Designing a nanobody against a DUF4019 domain

How does a nanobody grip a surface that is partly oily and partly charged? This site on a DUF4019 domain-containing protein from Pseudomonadota mixes phenylalanine rings with small polar side chains, acids and bases. A binder must cover the rings while leaving charged groups access to water or a partner. All structures and outcomes here come from computation, and none has been checked by experiment.

Target sequence: MYTHLRLIFITLFFLSGCITQADQQQEADKIINDLHQAIQQKQWDAATQLFNPDFFKTEPKKHWQQQFGLLQEKLGEITGFHIASKSKDPRFGGDFYIYIISVRHEHGFSHETVTLFKSLDDKPLAISGYQIKAQRNP

Starting nanobody: QVQLVESGGGLVQAGGSLRLSCAASGSVSIILFSGWYRQAPGKQRELVAAILFNGGINYADSVKGRFTLSRDNAKNTVYLQMNSLKPEDTAVYYCNVLAFGDYWGQGTQVTVSS

Modelled complex:
Amino acid sequence: MYTHLRLIFITLFFLSGCITQADQQQEADKIINDLHQAIQQKQWDAATQLFNPDFFKTEPKKHWQQQFGLLQEKLGEITGFHIASKSKDPRFGGDFYIYIISVRHEHGFSHETVTLFKSLDDKPLAISGYQIKAQRNP
Amino acid sequence: QVQLVESGGGLVQAGGSLRLSCAASGSVSIILFSGWYRQAPGKQRELVAAILFNGGINYADSVKGRFTLSRDNAKNTVYLQMNSLKPEDTAVYYCNVLAFGDYWGQGTQVTVSS
């Protein structure tokens, strides 16, 4: 009885470790969805709170925000998004989650790349890189 | 696309020093991770030193206190200063940069003679 219970605990312990690592991809997906809801509703404070604060030290929040006004002038309002690809890139010091996203507008598409980083410490998963541009034809 | 050019390798006696350079060119965007890996004959490639977008620097235990990673943002260049070199440091050294793509240099040979 005790021997079977010990083996079950060891197996569950290893699976628990794997499950914890897998939850970071689901959390990254949630952040991507929250980002797009905030941008679409023009809730800029909510959007920028998803970012690592260091991101805005090199790109001020106002400049980051203004790019969406320029996109709106060119392409119209954002109406949705589609994740074209996502990947996890483990590195020394933490994991990157990299998203290539097609953003639909009333009159066209924009190409968005978002990276998130989870360090090995207890800091939360946050956006570490962002780029969006009007999509060129293939 | 990003191209990486390593330089600064060569032959040096044990206890000597070398400085590796990795210059990034092309469509350089936000750099998330840059670092140096090395591979000795018959061994797996291993991380030597890396710097993250947030400025955090990390070193392999085998090189701590001897190697220093630094960067020059104006030149899009990272440096690995290697002091107190040992024969065990003999390897091909590869620069690696993660931006929105994962880029690798061609490698530079470092040979440390006893």

Numbering runs sequentially along each chain rather than by an antibody scheme. Substitutions are always in the nanobody, and each variant is compared with the parent sequence, the best design up to that point.

1. Problem: What does L32Y/F100K, in CDR1 and CDR3, do? Solution: Predicted affinity decreases sharply. The parent's Leu32 lies against target Phe96, Thr115 and Ser128, and its Phe100 covers target Thr113, Thr115, Gly129 and Gln131. The variant cannot be placed reliably; added bulk or charge may disrupt this packing.

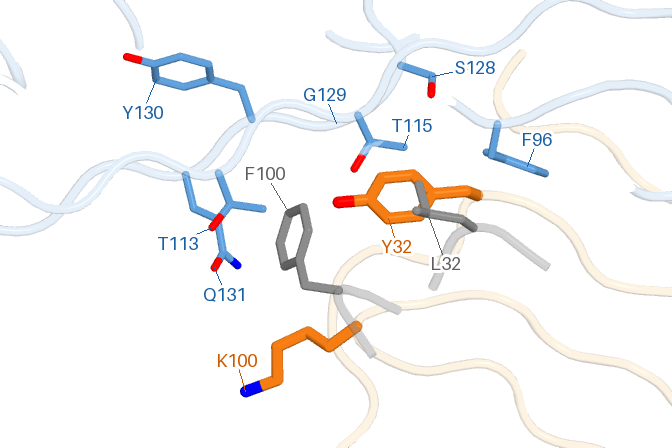
L32Y/F100K near target Phe96, Thr115 and Gln131, with old side chains gray, new ones orange and target residues blue. Here and below, any dashes link polar atoms that lie close in one sampled model; only those that persist from model to model count as bonds in the text.

2. Problem: How does L52I/F100A, in CDR2 and CDR3, fare? Solution: It outperforms in silico and becomes the parent sequence. Ile52 keeps the leucine's contacts with target Phe96 and Phe117 and adds Phe92 and Gly93. Ala100 touches target Thr113, Tyr130 and Gln131, and its backbone hydrogen-bonds to Thr115. Losing the ring may let the loop settle closer, though either substitution could explain the gain.

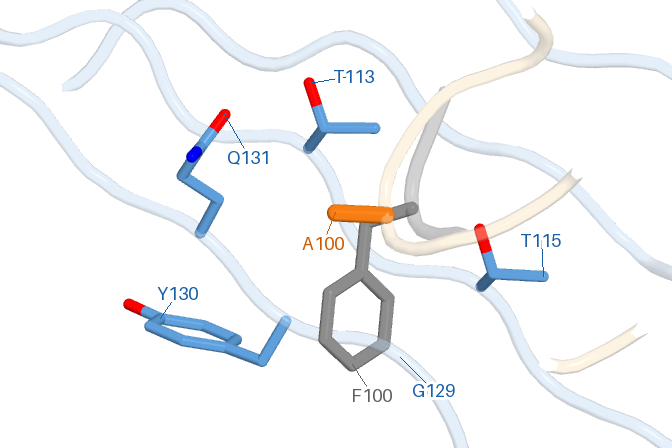
F100A beside target Thr113, Thr115 and Gln131, with the old binder laid onto the new pose.

3. Problem: What follows from two asparagines, S27N/A50N, in CDR1 and CDR2? Solution: The modelled interaction gets much weaker. Position 27 loses its backbone hydrogen bond to target Gln131 and only brushes Lys133. Asn50 gives up most of the alanine's contact with target Phe92, perhaps because an amide suits that ring poorly.

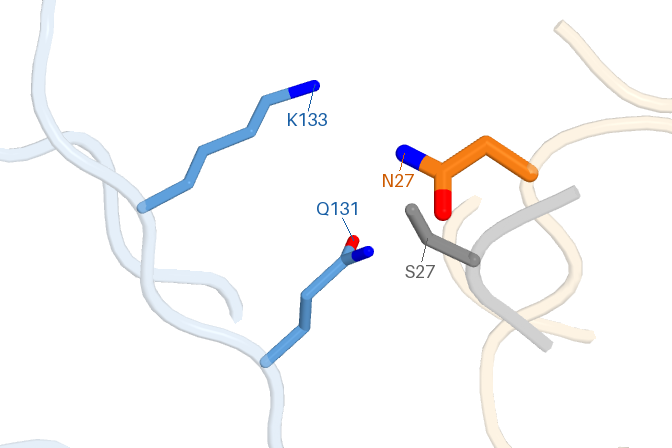
S27N near target Gln131 and Lys133.

4. Problem: Consider F53V/A100L, in CDR2 and CDR3: stronger or weaker? Solution: This variant is expected to be a far weaker binder, and it has no dependable pose. Valine may fall short of target Phe117 and Ser128, which the parent's Phe53 covers. Leu100 might disturb the backbone bond to target Thr115, but size alone is no explanation, since phenylalanine once fitted there.

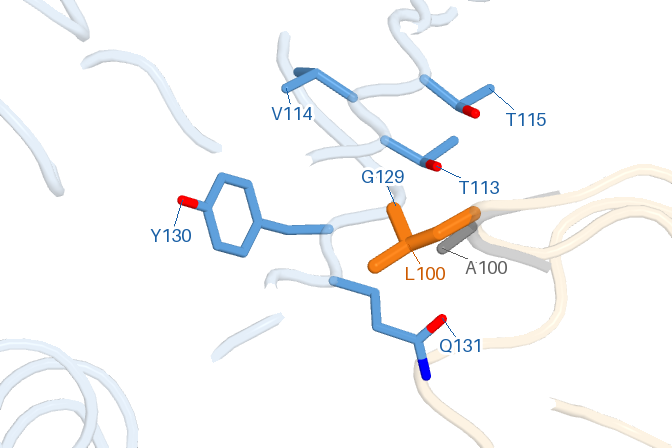
A100L near target Thr113, Thr115 and Tyr130, overlaid on the parent's pose.

5. Problem: What about I57L/A100S, in the same two loops? Solution: Predicted affinity is much lower, with the binding geometry unresolved. The parent's Ile57 only grazes target Phe92, and serine adds just a hydroxyl to Ala100, beside target Thr113 and Tyr130. The contacts do not explain so large a loss.

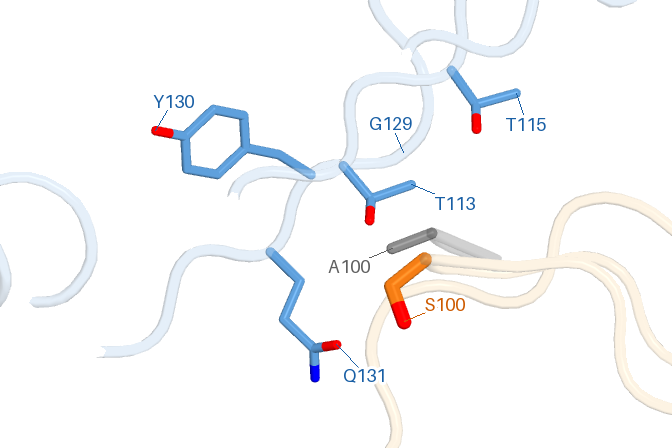
A100S near target Thr113, Thr115 and Tyr130, overlaid on the parent's pose.

6. Problem: What happens with S27D/N54F, in CDR1 and CDR2? Solution: The variant underperforms badly in silico and yields no trustworthy complex. In the parent, the Ser27 backbone bonds to target Gln131 and Asn54 skims target Phe117. A second ring there might have packed, but could instead distort CDR2.

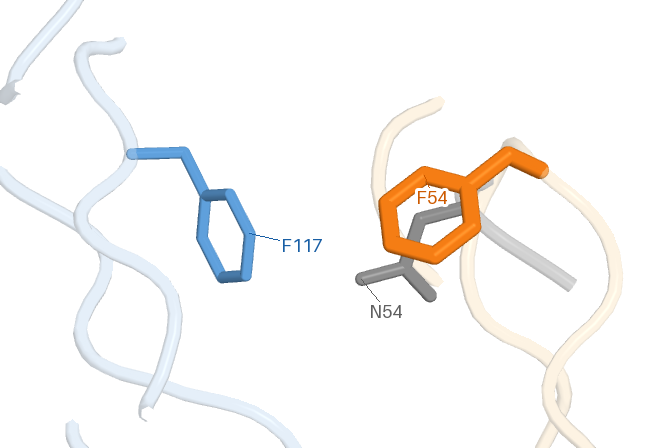
N54F near target Phe117, overlaid on the parent's pose.

7. Problem: How does I30R/N58H, in CDR1 and CDR2, compare? Solution: Predicted affinity increases, and both substitutions carry forward. Arg30 loses the isoleucine's contact with target Thr58 but stays on Phe55 and hydrogen-bonds to the Ser128 backbone. Its long chain and polar tip plausibly suit this mixed patch. His58, like the asparagine, rests on target Phe92 and may share the credit.

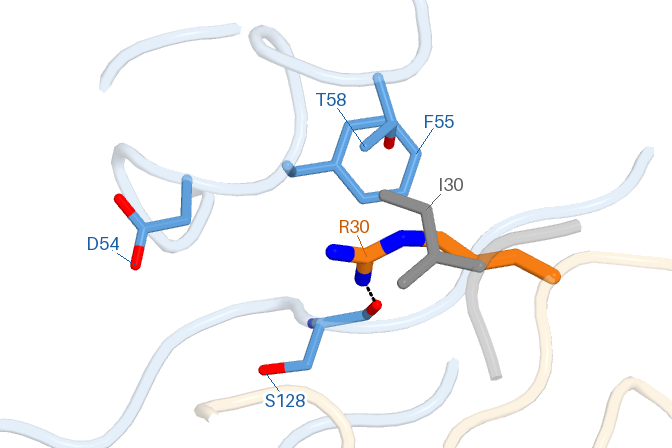
I30R among target Asp54, Phe55, Thr58 and Ser128.

8. Problem: What is the effect of L32F/G56S, in CDR1 and CDR2? Solution: The modelled interaction gets far weaker, leaving the pose uncertain. The parent's Leu32 nestles among target Phe96, Thr115, Ser128 and Gly129, while Gly56 hardly meets Phe92. Both rings tried at position 32 accompany large losses, suggesting limited room, though neither is tested alone.

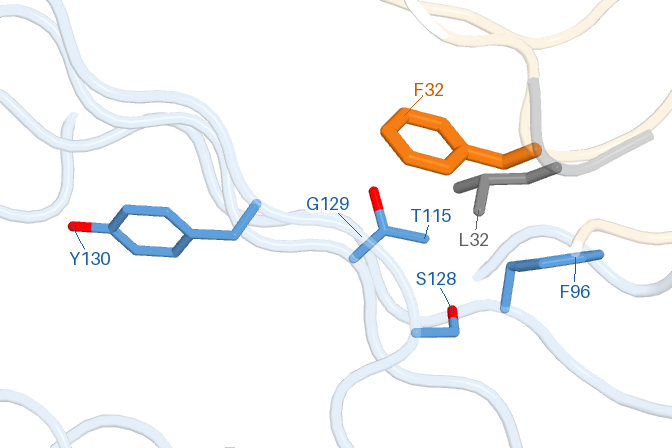
L32F among target Phe96, Thr115, Ser128 and Gly129.

9. Problem: What if isoleucine returns to CDR1, in R30I/G56A? Solution: Predicted affinity decreases steeply. Ile30 still contacts target Phe55 but cannot make the bond to Ser128. Ala56 remains as marginal to target Phe92 as glycine, so the lost bond is the more visible suspect.

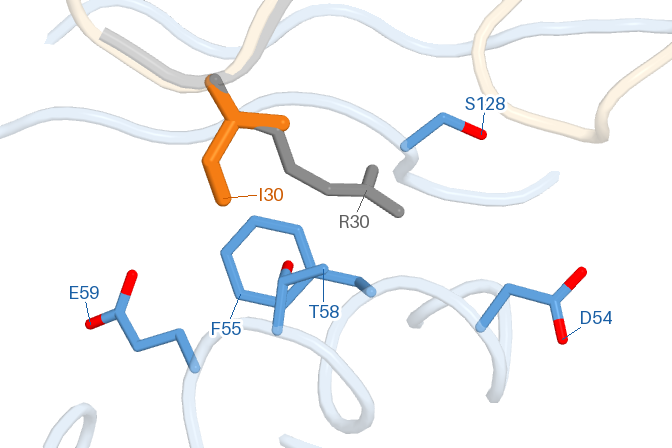
R30I near target Phe55, Thr58 and Ser128.

10. Problem: Where does R30Y/F53D, in CDR1 and CDR2, lead? Solution: A weaker binder is expected. Tyr30 keeps target Phe55 without bonding to Ser128. Asp53 abandons target Phe96, Phe117 and Ser128 and only brushes Asn52; a carboxylate is probably a poor cover for these rings.

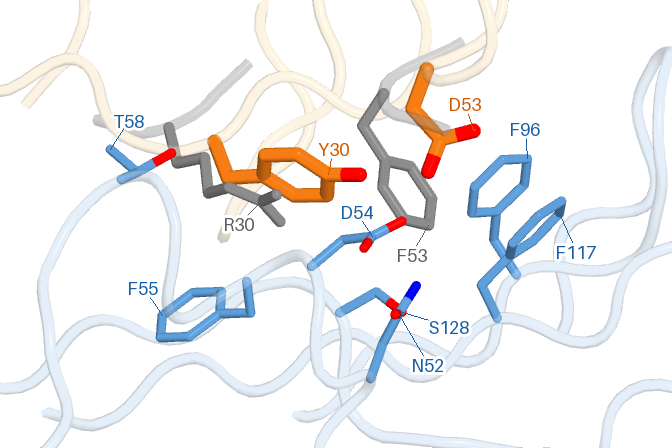
R30Y/F53D near target Asn52, Phe55, Phe96, Phe117 and Ser128.

11. Problem: How does F53N/D102E, in CDR2 and CDR3, perform? Solution: It underperforms by a wide margin in silico. Asn53 holds no lasting contact, and Arg30 loses its bond to target Ser128. Glu102, like the aspartate, pairs with target Arg91 while lying near the similarly charged Asp89, so the missing ring seems the likelier cause.

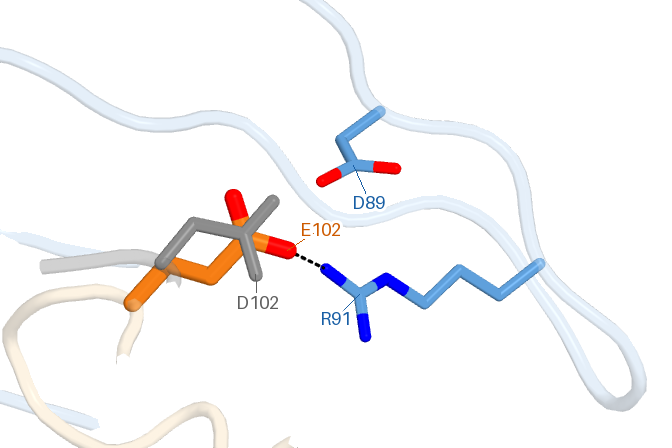
D102E beside target Asp89 and Arg91.

12. Problem: What comes of R30V/H58R, in CDR1 and CDR2? Solution: Predicted affinity is far lower. Arg58 preserves the histidine's contact with target Phe92. Val30, however, makes only glancing contact with target Phe55 and Thr58 and no bond to Ser128, presumably being too short and nonpolar.

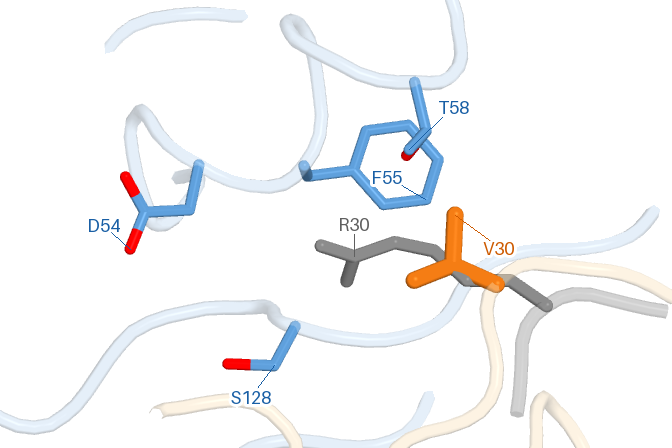
R30V near target Phe55, Thr58 and Ser128.

13. Problem: What does R30K/F33L do within CDR1? Solution: The modelled interaction gets weaker. Lys30 merely skims target Asp54 and Phe55 and misses Ser128, suggesting that positive charge alone cannot replace arginine. Leu33 retains the phenylalanine's partners, target Arg91 and Phe96, but the binder's Leu98 slips off Arg91.

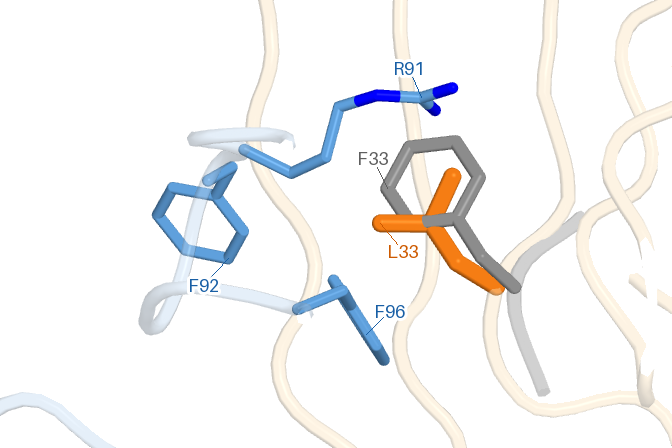
F33L beside target Arg91, Phe92 and Phe96.

14. Problem: How does I52L/L98A, in CDR2 and CDR3, turn out? Solution: The variant is expected to bind much more weakly, and no reliable arrangement emerges. Position 52, against target Phe117, already accommodated leucine at the start. Suspicion therefore falls on Ala98, which probably leaves a gap where Leu98 meets target Arg91 and Phe96.

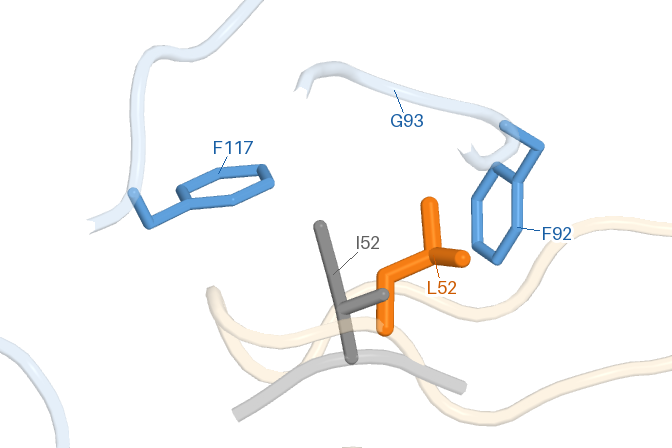
I52L near target Phe92, Gly93 and Phe117, overlaid on the parent's pose.

15. Problem: What results from S27E/G56L, in CDR1 and CDR2? Solution: Predicted affinity is higher, making this the parent sequence. Ser27 has no stable partner by this stage, whereas Glu27 forms a salt bridge with target Lys133. Leu56 packs against target Phe92, which glycine scarcely reaches, and the binder's Ser29 now meets target Gln131. Both substitutions plausibly contribute.

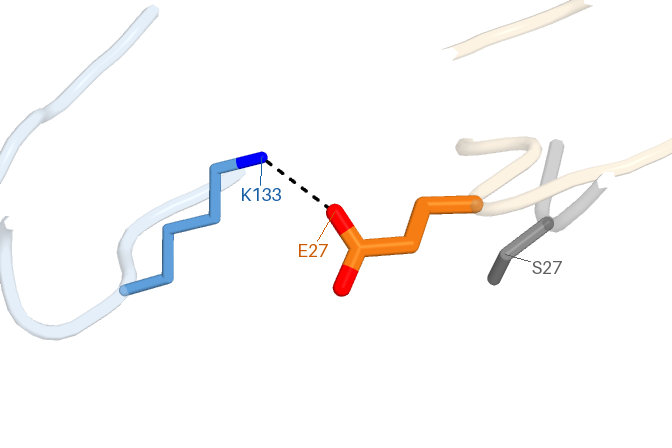
S27E beside target Lys133.

16. Problem: What does S29G/F33Y, within CDR1, bring? Solution: Predicted affinity is essentially unchanged, and the parent stays. Gly29 loosens the contact with target Gln131, while Tyr33 keeps target Arg91 and Phe96. A new hydrogen bond from Arg30 to target Thr58 may offset the loss.

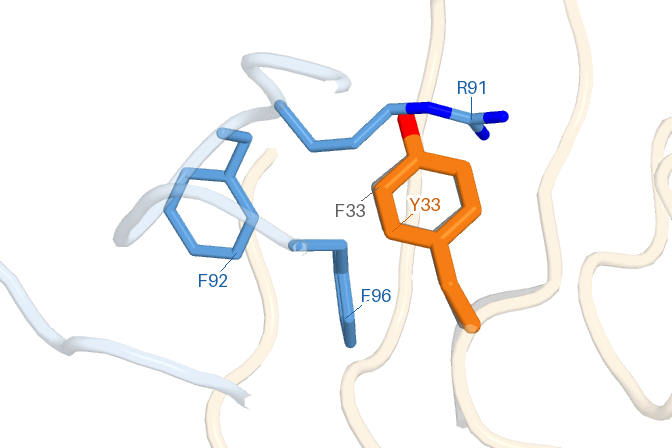
F33Y beside target Arg91, Phe92 and Phe96.

17. Problem: How does E27D/F53Y, in CDR1 and CDR2, measure up? Solution: It underperforms in silico. Asp27 keeps the salt bridge to target Lys133 and adds a backbone bond to Gln131. Tyr53 holds target Phe117 but loses Phe96 and Ser128, so its hydroxyl may be displacing the ring.

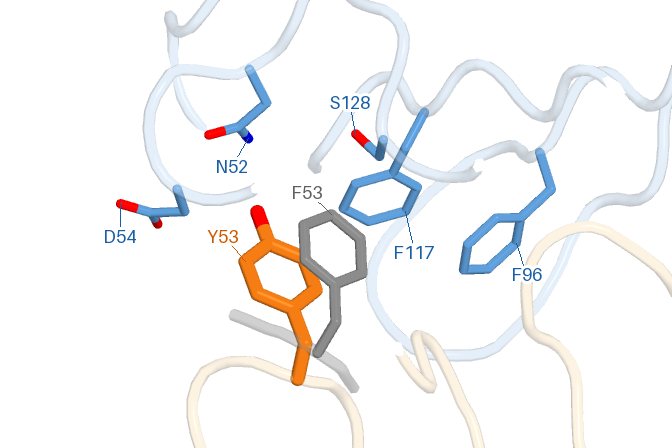
F53Y near target Phe96, Phe117 and Ser128.

The best design overall is variant 15, carrying S27E/I30R/L52I/G56L/N58H/F100A. Its predicted affinity is far higher than that of the starting nanobody, and its interface is modelled with confidence.

Final nanobody: QVQLVESGGGLVQAGGSLRLSCAASGEVSRILFSGWYRQAPGKQRELVAAIIFNGLIHYADSVKGRFTLSRDNAKNTVYLQMNSLKPEDTAVYYCNVLAAGDYWGQGTQVTVSS

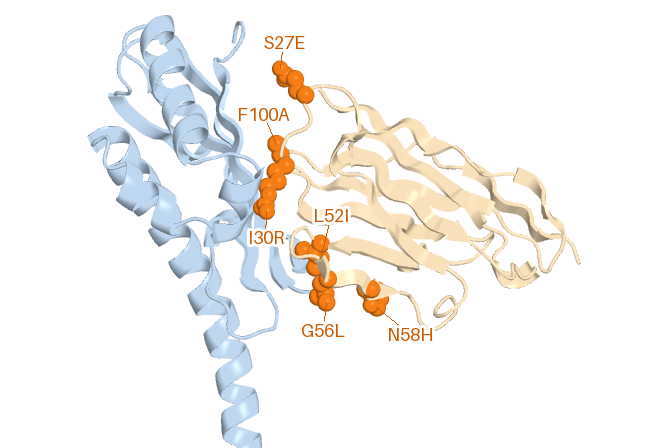
The final complex, with the target pale blue, the binder pale orange and side chains that differ from the start as orange spheres.

What does this target want? The predictions favor nonpolar cover for its rings: binder Leu32, Phe53 and Leu98 around target Phe96, Ile52 and Phe53 on Phe117, and Ile52, Leu56 and His58 on Phe92. Binder position 33 appears to take phenylalanine or tyrosine against target Arg91, and alanine is favored at binder position 100.

They also favor polar partners: binder Glu27 for target Lys133, Arg30 lying on Phe55 and bonding to the Ser128 backbone, and Asn96 and Asp102 for Arg91. Because substitutions come in pairs, individual effects remain inferences, but the models argue against rings at binder position 32, shrinking Leu98, and replacing Arg30, Phe53 or Ala100 with the alternatives tried.